The target is a DUF3168 domain-containing protein from Pseudomonadota bacteria. The site on it is a patch of β-strands and neighboring loops, where hydrophobic side chains lie among acidic ones and exposed backbone.

Target sequence: MSDPSLALQGAINLKLRADVTVLANRVYDRVPTAATFPYLEIGEFQALDDGAQCLDGFEVFVPLHIWTRPGDAPDPGQTEAKAIASAVHTSLHEADLTLSGAWQFLEIAWQSTRYLKDPDGHTGHAVLTFRALVAAA

The starting design is a 64-residue minibinder that faces this site with two helices.

Starting sequence: MEEAAIKRYQRNMLELMKNVYARHRGEGLTAEQIAENFFIFSVRSGLPRDKAIEVTNKVIREVQ

Predicted starting complex, target first:
Amino acid sequence: MSDPSLALQGAINLKLRADVTVLANRVYDRVPTAATFPYLEIGEFQALDDGAQCLDGFEVFVPLHIWTRPGDAPDPGQTEAKAIASAVHTSLHEADLTLSGAWQFLEIAWQSTRYLKDPDGHTGHAVLTFRALVAAA
Amino acid sequence: MEEAAIKRYQRNMLELMKNVYARHRGEGLTAEQIAENFFIFSVRSGLPRDKAIEVTNKVIREVQ
Repeated sequence: MSDPSLALQGAINLKLRADVTVLANRVYDRVPTAATFPYLEIGEFQALDDGAQCLDGFEVFVPLHIWTRPGDAPDPGQTEAKAIASAVHTSLHEADLTLSGAWQFLEIAWQSTRYLKDPDGHTGHAVLTFRALVAAA
Repeated sequence: MEEAAIKRYQRNMLELMKNVYARHRGEGLTAEQIAENFFIFSVRSGLPRDKAIEVTNKVIREVQ
């Protein structure tokens, strides 16, 4: 039995591209060489069996990585990363997503956001983790 | 869970339960057995008990 990760990723990709316009559609599963900042990288999903009798349910943890590089100076407070993370949170937290035909979306909710700086001081990085519940339709 | 999210979950769960019932009606599963399993799953998912009862009762009514 497959898991819903591909369908969920597709729905999240479309939702983020529509809602988080500052990213200018730079929502990537595989980040291109020399990608333009800011961009969002879809991280490694973890799909866990969360079913019951006659219910093929899954709990899916979705890490999303925001990468920023504000101009020539270091980002002194992760200001851009925090602004984009807020927009991503607003887009996805308790959103209603439509999945391709084999899957029934139930819920997605924000779990955590963590902010990191690159050692060089030039690149801002946020990692948002969302939890989704999905079942085979 | 916000009220709007509860209503979306209930709508999505109702659709799921109807599809599961249609797929399994020839296999001896009753609407009540399906509703019981989905009630357990819904409460585990974080839906308030009264809202889980509401949607599972609705599926039983609608598939008769």

All the structures and changes in binding here come from computation, not from experiments. Each mutant is built on the best design so far and compared with it, and substitutions are always in the binder.

The first mutant is E2→I + N12→F. E2, in the binder's opening loop, rests against the target's E94, while N12, in helix 1, hydrogen bonds to the backbone of the target's F105. The result is a large predicted loss, and both substitutions are dropped. The model cannot place this mutant reliably. Phenylalanine cannot make asparagine's hydrogen bond and may be too bulky so near the target's strand, though this pair alone does not show which change is responsible.

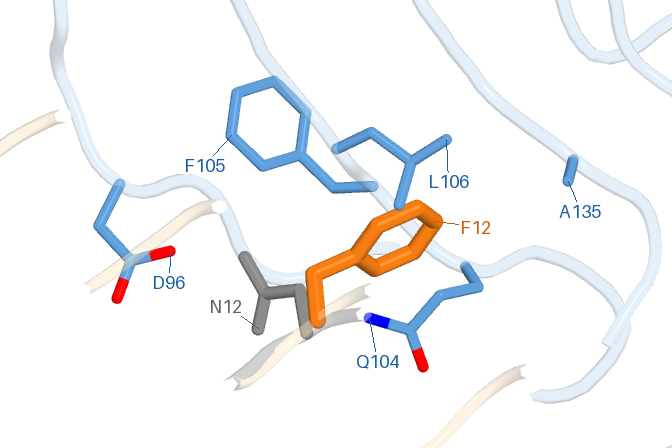
N12→F laid onto the earlier design's pose, with the old side chain in gray, the new one in orange, and target residues D96, Q104, F105, L106 and A135 in blue. These views use one predicted model apiece and draw its polar contacts as dashes; only those that persist from model to model count as bonds in the text.

E2→S changes only the loop glutamate that lies against the target's E94. The predicted effect is positive, making this the best design so far. S2 hydrogen bonds to E94 through both backbone and side chain, and the binder's M1 now touches the target's E107. Replacing a negative charge beside another negative charge with a small hydrogen-bond donor probably explains the gain.

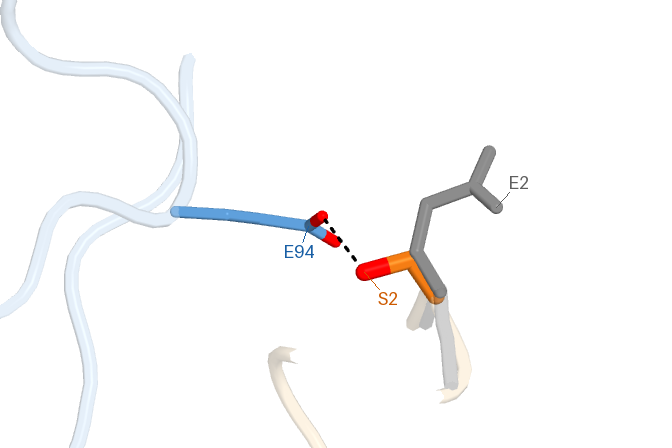
E2→S beside the target's E94.

In helix 1, E15→Q removes the charge from a residue that only grazes the target's Q104. Predicted binding is essentially unchanged, so E15 stays. The glutamine makes the same faint contact, which suggests that charge matters little at this peripheral spot.

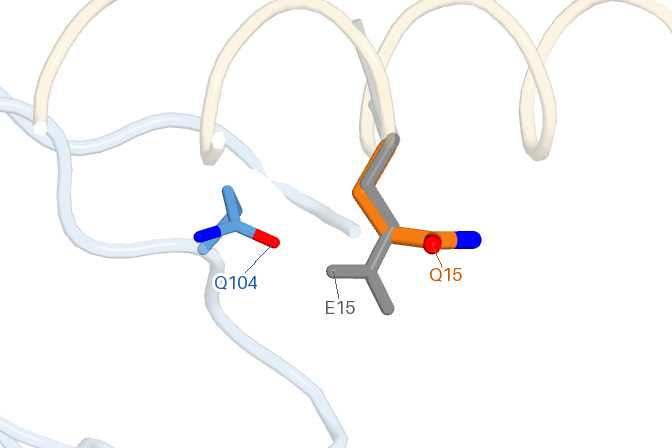
E15→Q next to the target's Q104.

Farther along helix 1, H24→K replaces a histidine that has no lasting contact with the target. This mutant is more likely to bind, by the model, and K24 is carried forward. The lysine reaches the target's loop residue C54. Meanwhile, the binder's V20 shifts from C54 to the target's L55, and its N12 settles against the target's F105 and L106. Lysine's reach may help, as may a positive charge near an acidic site.

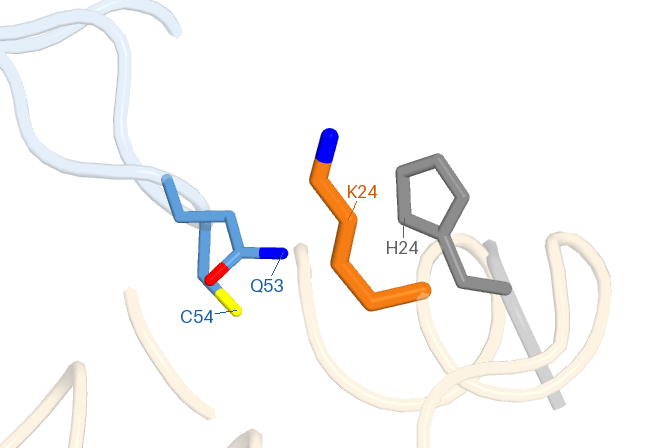
H24→K with the target's Q53 and C54.

A5→V enlarges an alanine early in helix 1 that sits against the target's E94. The predicted effect is negative, and the alanine is retained. Valine still touches E94, but the backbone of the binder's S2 loses its hydrogen bond to that residue. The branched side chain probably nudges this end of the binder away from the target.

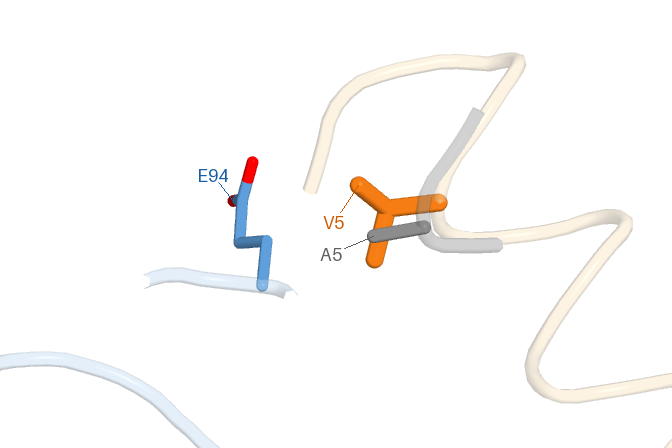
A5→V against the target's E94.

N19→K + S45→N alters both helices. N19, in helix 1, just brushes the target's A137, and S45, in helix 2, is similarly loose against the target's E107 and L133. Together they give a predicted gain, and both join the best design so far. K19 lies along A137 and hydrogen bonds to the target's Q104. N45 rests on L133 and hydrogen bonds to the target's D50 and R131. Longer polar side chains seem to span gaps that the shorter ones could not, but either substitution might supply most of the benefit.

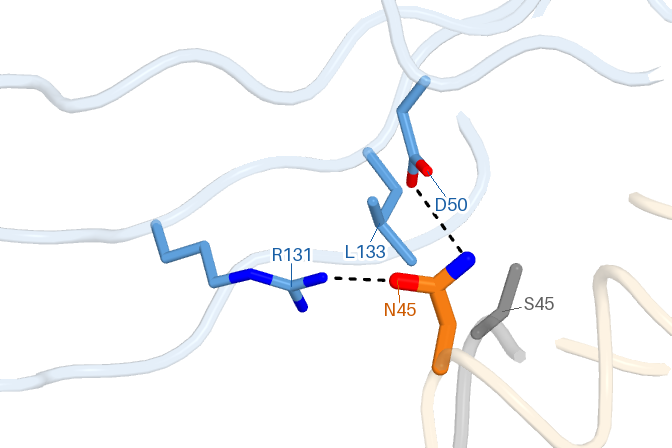
S45→N among the target's D50, R131 and L133.

I34→T puts a smaller, more polar residue in helix 2, where isoleucine touches the target's C54. The model sees about the same likelihood of binding, and I34 remains. Threonine hardly reaches C54 and the binder's N12 loses some contacts, while the binder's V20 moves against C54, perhaps compensating.

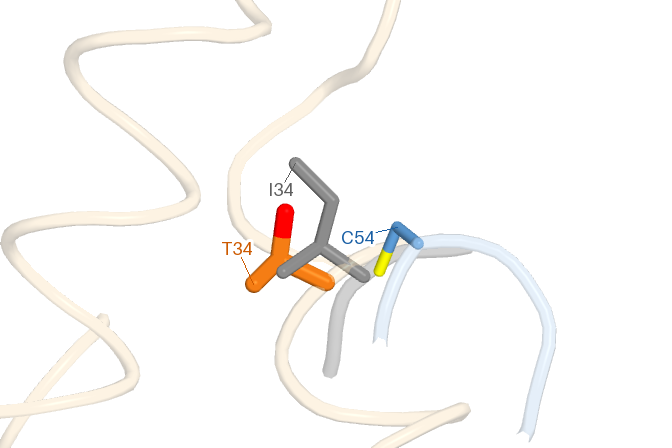
I34→T near the target's C54.

Next comes V20→Y + F41→R. V20, in helix 1, contacts the target's A137, and F41, in helix 2, lies across the target's D50, L55 and L106. The predicted effect is strongly negative, so neither is kept. No dependable bound structure emerges. A plausible cause is that arginine brings a charge to leucines that suit an aromatic ring, even with D50 nearby. Crowding by the tyrosine could also contribute.

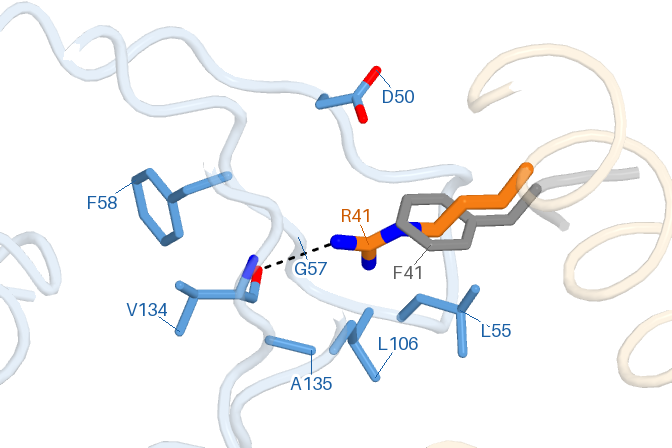
F41→R with surrounding target residues, including D50, L55, G57 and L106.

R8→H + L16→T shortens two side chains in helix 1. R8 hydrogen bonds to the backbone of the target's E94 and leans on its D96, while L16 nestles among the target's L55, Q104, A135 and A137. By the model, this mutant is less likely to bind, and it is set aside. H8 keeps the D96 contact without the hydrogen bond, and T16 touches only Q104. The lost hydrophobic packing is a likely cost, although the two substitutions are not separated here.

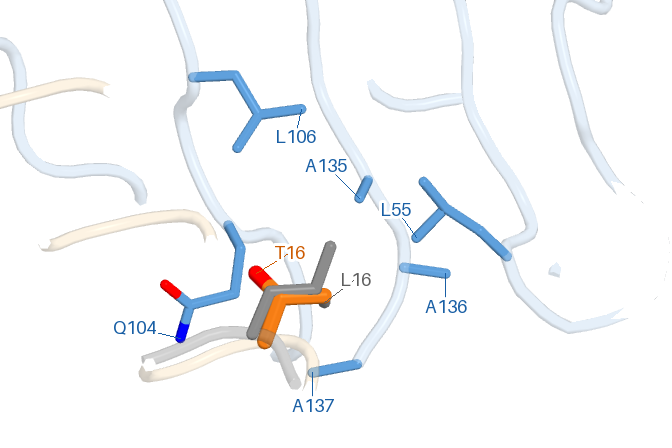
L16→T amid target residues including L55, Q104, A135 and A137.

In helix 2, F38→N + R44→Q changes two residues facing the same target loop. F38 covers that loop's C54 and L55. R44 forms a salt bridge with its D50 and hydrogen bonds to the backbone of D50 and G51. The outcome is a predicted loss, and the pair is discarded. N38 makes no consistent contact, and Q44 manages only hydrogen bonding to D50. Losing the salt bridge and backbone bonds could explain this, but the change at position 38 may also play a part.

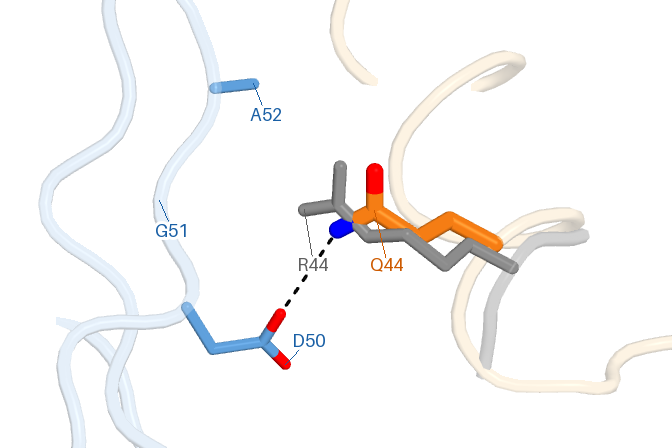
R44→Q beside the target's D50, G51 and A52.

F38→A trims that same phenylalanine, which lies over the target's C54 and L55, to a methyl group. Here the predicted effect is positive, and A38 enters the best design so far. Alanine itself stays clear of the target, but other binder residues adjust: L16 reaches the target's L106, M17 meets L55, and N37 hydrogen bonds to the backbone of C54. Some contacts disappear, including that of the binder's K24 with C54. Removing the ring may let the loop seat better, and alanine also favors a helix much more than asparagine does.

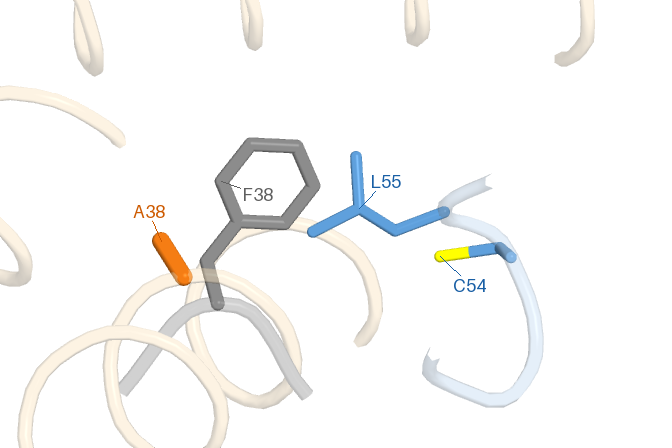
F38→A with the target's C54 and L55.

N12→K replaces the helix 1 asparagine, which now hydrogen bonds to the target's D96 and F105 backbone and touches its F105 and L106. The predicted effect is neutral, so N12 is retained. Lysine preserves the packing and forms a salt bridge with D96, but gives up the backbone bond. The binder's E15 also loses its contact with the target's Q104, and K19 its hydrogen bond there. These changes appear to cancel out.

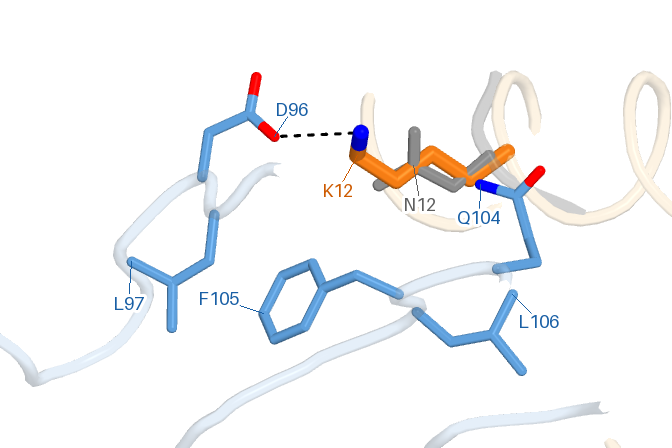
N12→K near the target's D96, L97, Q104, F105 and L106.

K19→P swaps out the helix 1 lysine that hydrogen bonds to the target's Q104 and rests on its A137. The mutant is far less likely to bind, by the model, and K19 stays. The prediction settles on no trustworthy complex. Proline lacks the backbone amide hydrogen that a helix relies on, so it probably distorts helix 1 as well as removing the lysine's contacts.

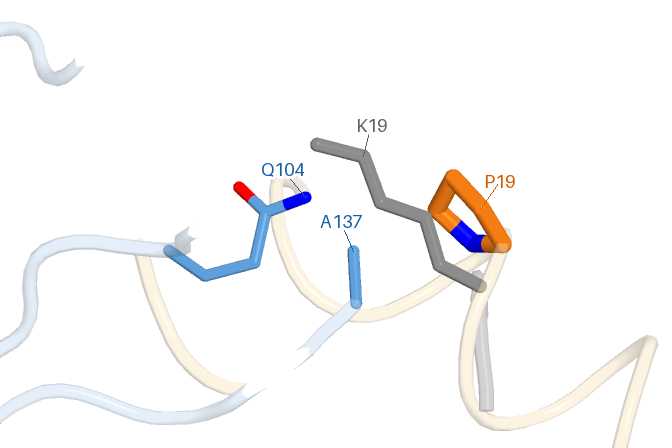
K19→P beside the target's Q104 and A137.

N12→Y returns to the asparagine that sits against the target's D96, F105 and L106. A large predicted loss follows, and the substitution is rejected. The model again cannot say where the binder sits. Since flexible lysine is tolerated here, the likely problem is a broad, rigid ring with too little room. That also makes N12→F the stronger suspect in the first mutant.

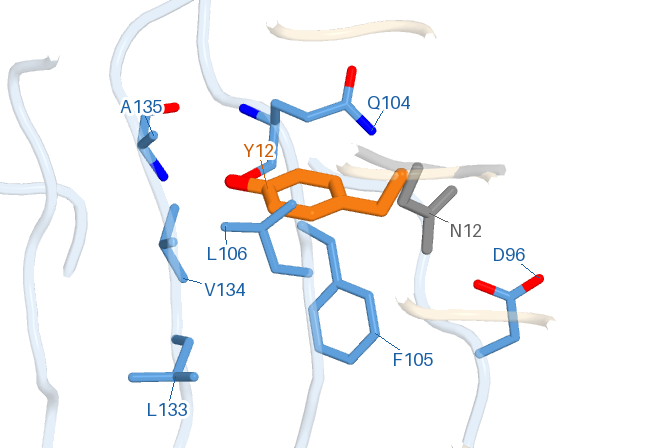
N12→Y laid onto the earlier design's pose, with target residues including D96, Q104, F105 and L106.

L29→V + N37→S shrinks two residues near the target's C54. L29, in the loop between the binder's helices, touches it directly. N37, in helix 2, contacts the target's A52 and C54 and hydrogen bonds to the backbone of its Q53 and C54. The pair brings a predicted gain and is carried forward. V29 only skims C54, while S37 keeps both the packing and the backbone bond there. Elsewhere, the binder's V20 regains the target's A137, and its F41 reaches the target's G57. Less bulk may again help the loop fit, though neither substitution can be credited alone.

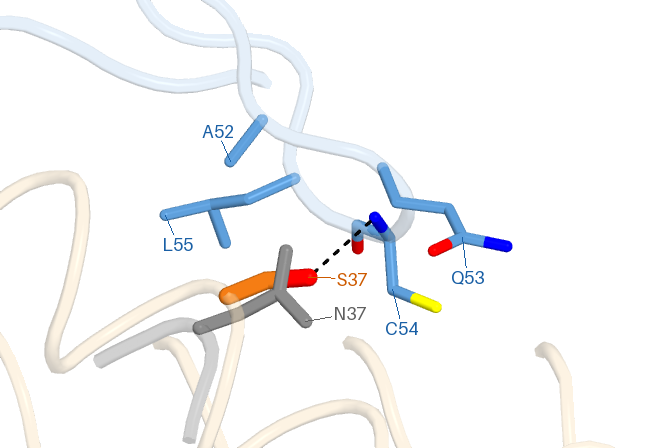
N37→S along the target's A52, Q53, C54 and L55.

I34→V + V43→I makes two conservative swaps in helix 2. By now I34 is only in glancing contact with the target's C54, and V43 has no regular partner on the target. There is no appreciable predicted change, and neither is adopted. The new residues are just as detached as the old, which probably explains the indifference.

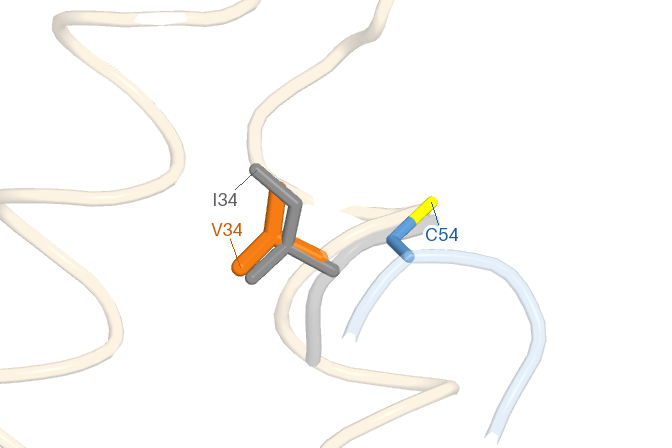
I34→V near the target's C54.

R44→Y + N45→Y places aromatic rings side by side in helix 2. R44 holds the target's D50 and G51 through its salt bridge and backbone hydrogen bonds, while N45 hydrogen bonds to the target's D50 and R131 and touches its L133. The predicted effect is negative, so the best design so far stands. Y44 has no stable contact, and Y45 lies against the target's D50, E59 and L133 without hydrogen bonding. Packing by a ring apparently cannot replace the polar network around D50.

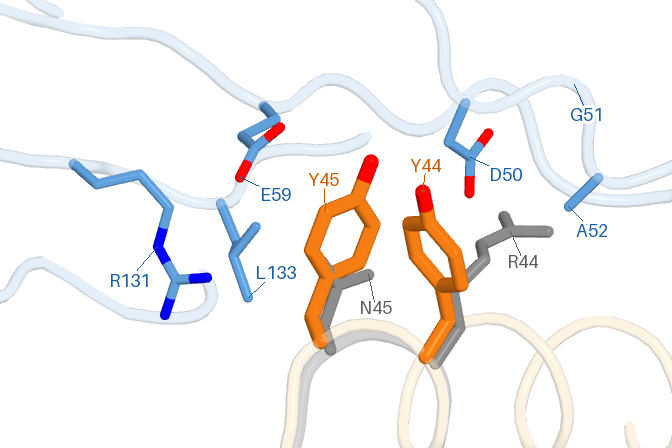
R44→Y + N45→Y with the target's D50, G51, A52, E59, R131 and L133.

R8→A cuts back the helix 1 arginine that hydrogen bonds to the backbone of the target's E94 and touches its D96. Predicted binding holds about level, and R8 is left in place. Alanine still contacts D96, so the hydrogen bond looks dispensable. This points toward L16→T as the main cause of the earlier loss with R8→H + L16→T, although the surrounding design has changed since then.

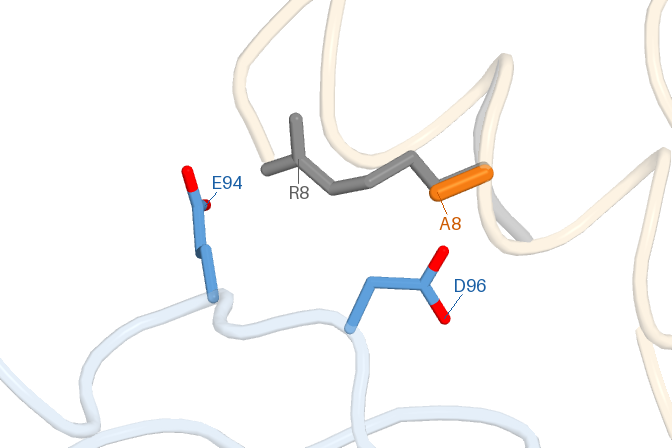
R8→A beside the target's E94 and D96.

The best design overall carries E2→S + N19→K + H24→K + L29→V + N37→S + F38→A + S45→N. By the model it is far more likely to bind than the starting design, and its interface is predicted with confidence.

Final sequence: MSEAAIKRYQRNMLELMKKVYARKRGEGVTAEQIAESAFIFSVRNGLPRDKAIEVTNKVIREVQ

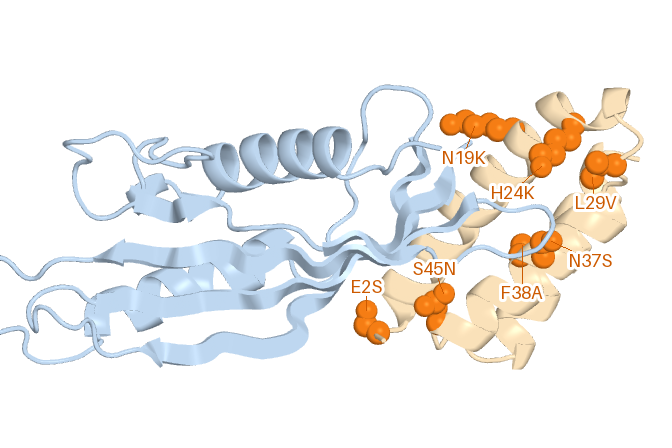
The whole final complex, with the target in pale blue, the binder in pale orange, and side chains that differ from the start as orange spheres.

What the predictions favor for this target is a hydrophobic center with polar contacts around it. The binder's L16 and F41 together cover the target's L55, L106, L133 and A135, and the binder's Y9 and M13, never varied here, also touch L106. Sizable nonpolar side chains look best at positions 16 and 41, though the evidence for each comes from a double mutant.

Around that center, the model prefers arginine at binder position 44 and asparagine at 45, engaging the target's D50, G51 and R131. It also favors designs with lysine at 19, reaching the target's Q104, and at 24, although that lysine's contact does not survive into the final design. Binder position 12 accepts asparagine or lysine, both able to pair with the target's D96. Small side chains suit the edges: serine at 2 and alanine at 5 beside the target's E94, and alanine at 38, along with the combination of valine at 29 and serine at 37, beside the target's C54 loop. Binder positions 8, 15, 34 and 43 appear more forgiving.

The predictions argue against an aromatic ring at binder position 12, proline at 19 and added bulk at 5. They also disfavor combinations that put polar residues in the hydrophobic center or strip away the salt bridge and hydrogen bonds around the target's D50.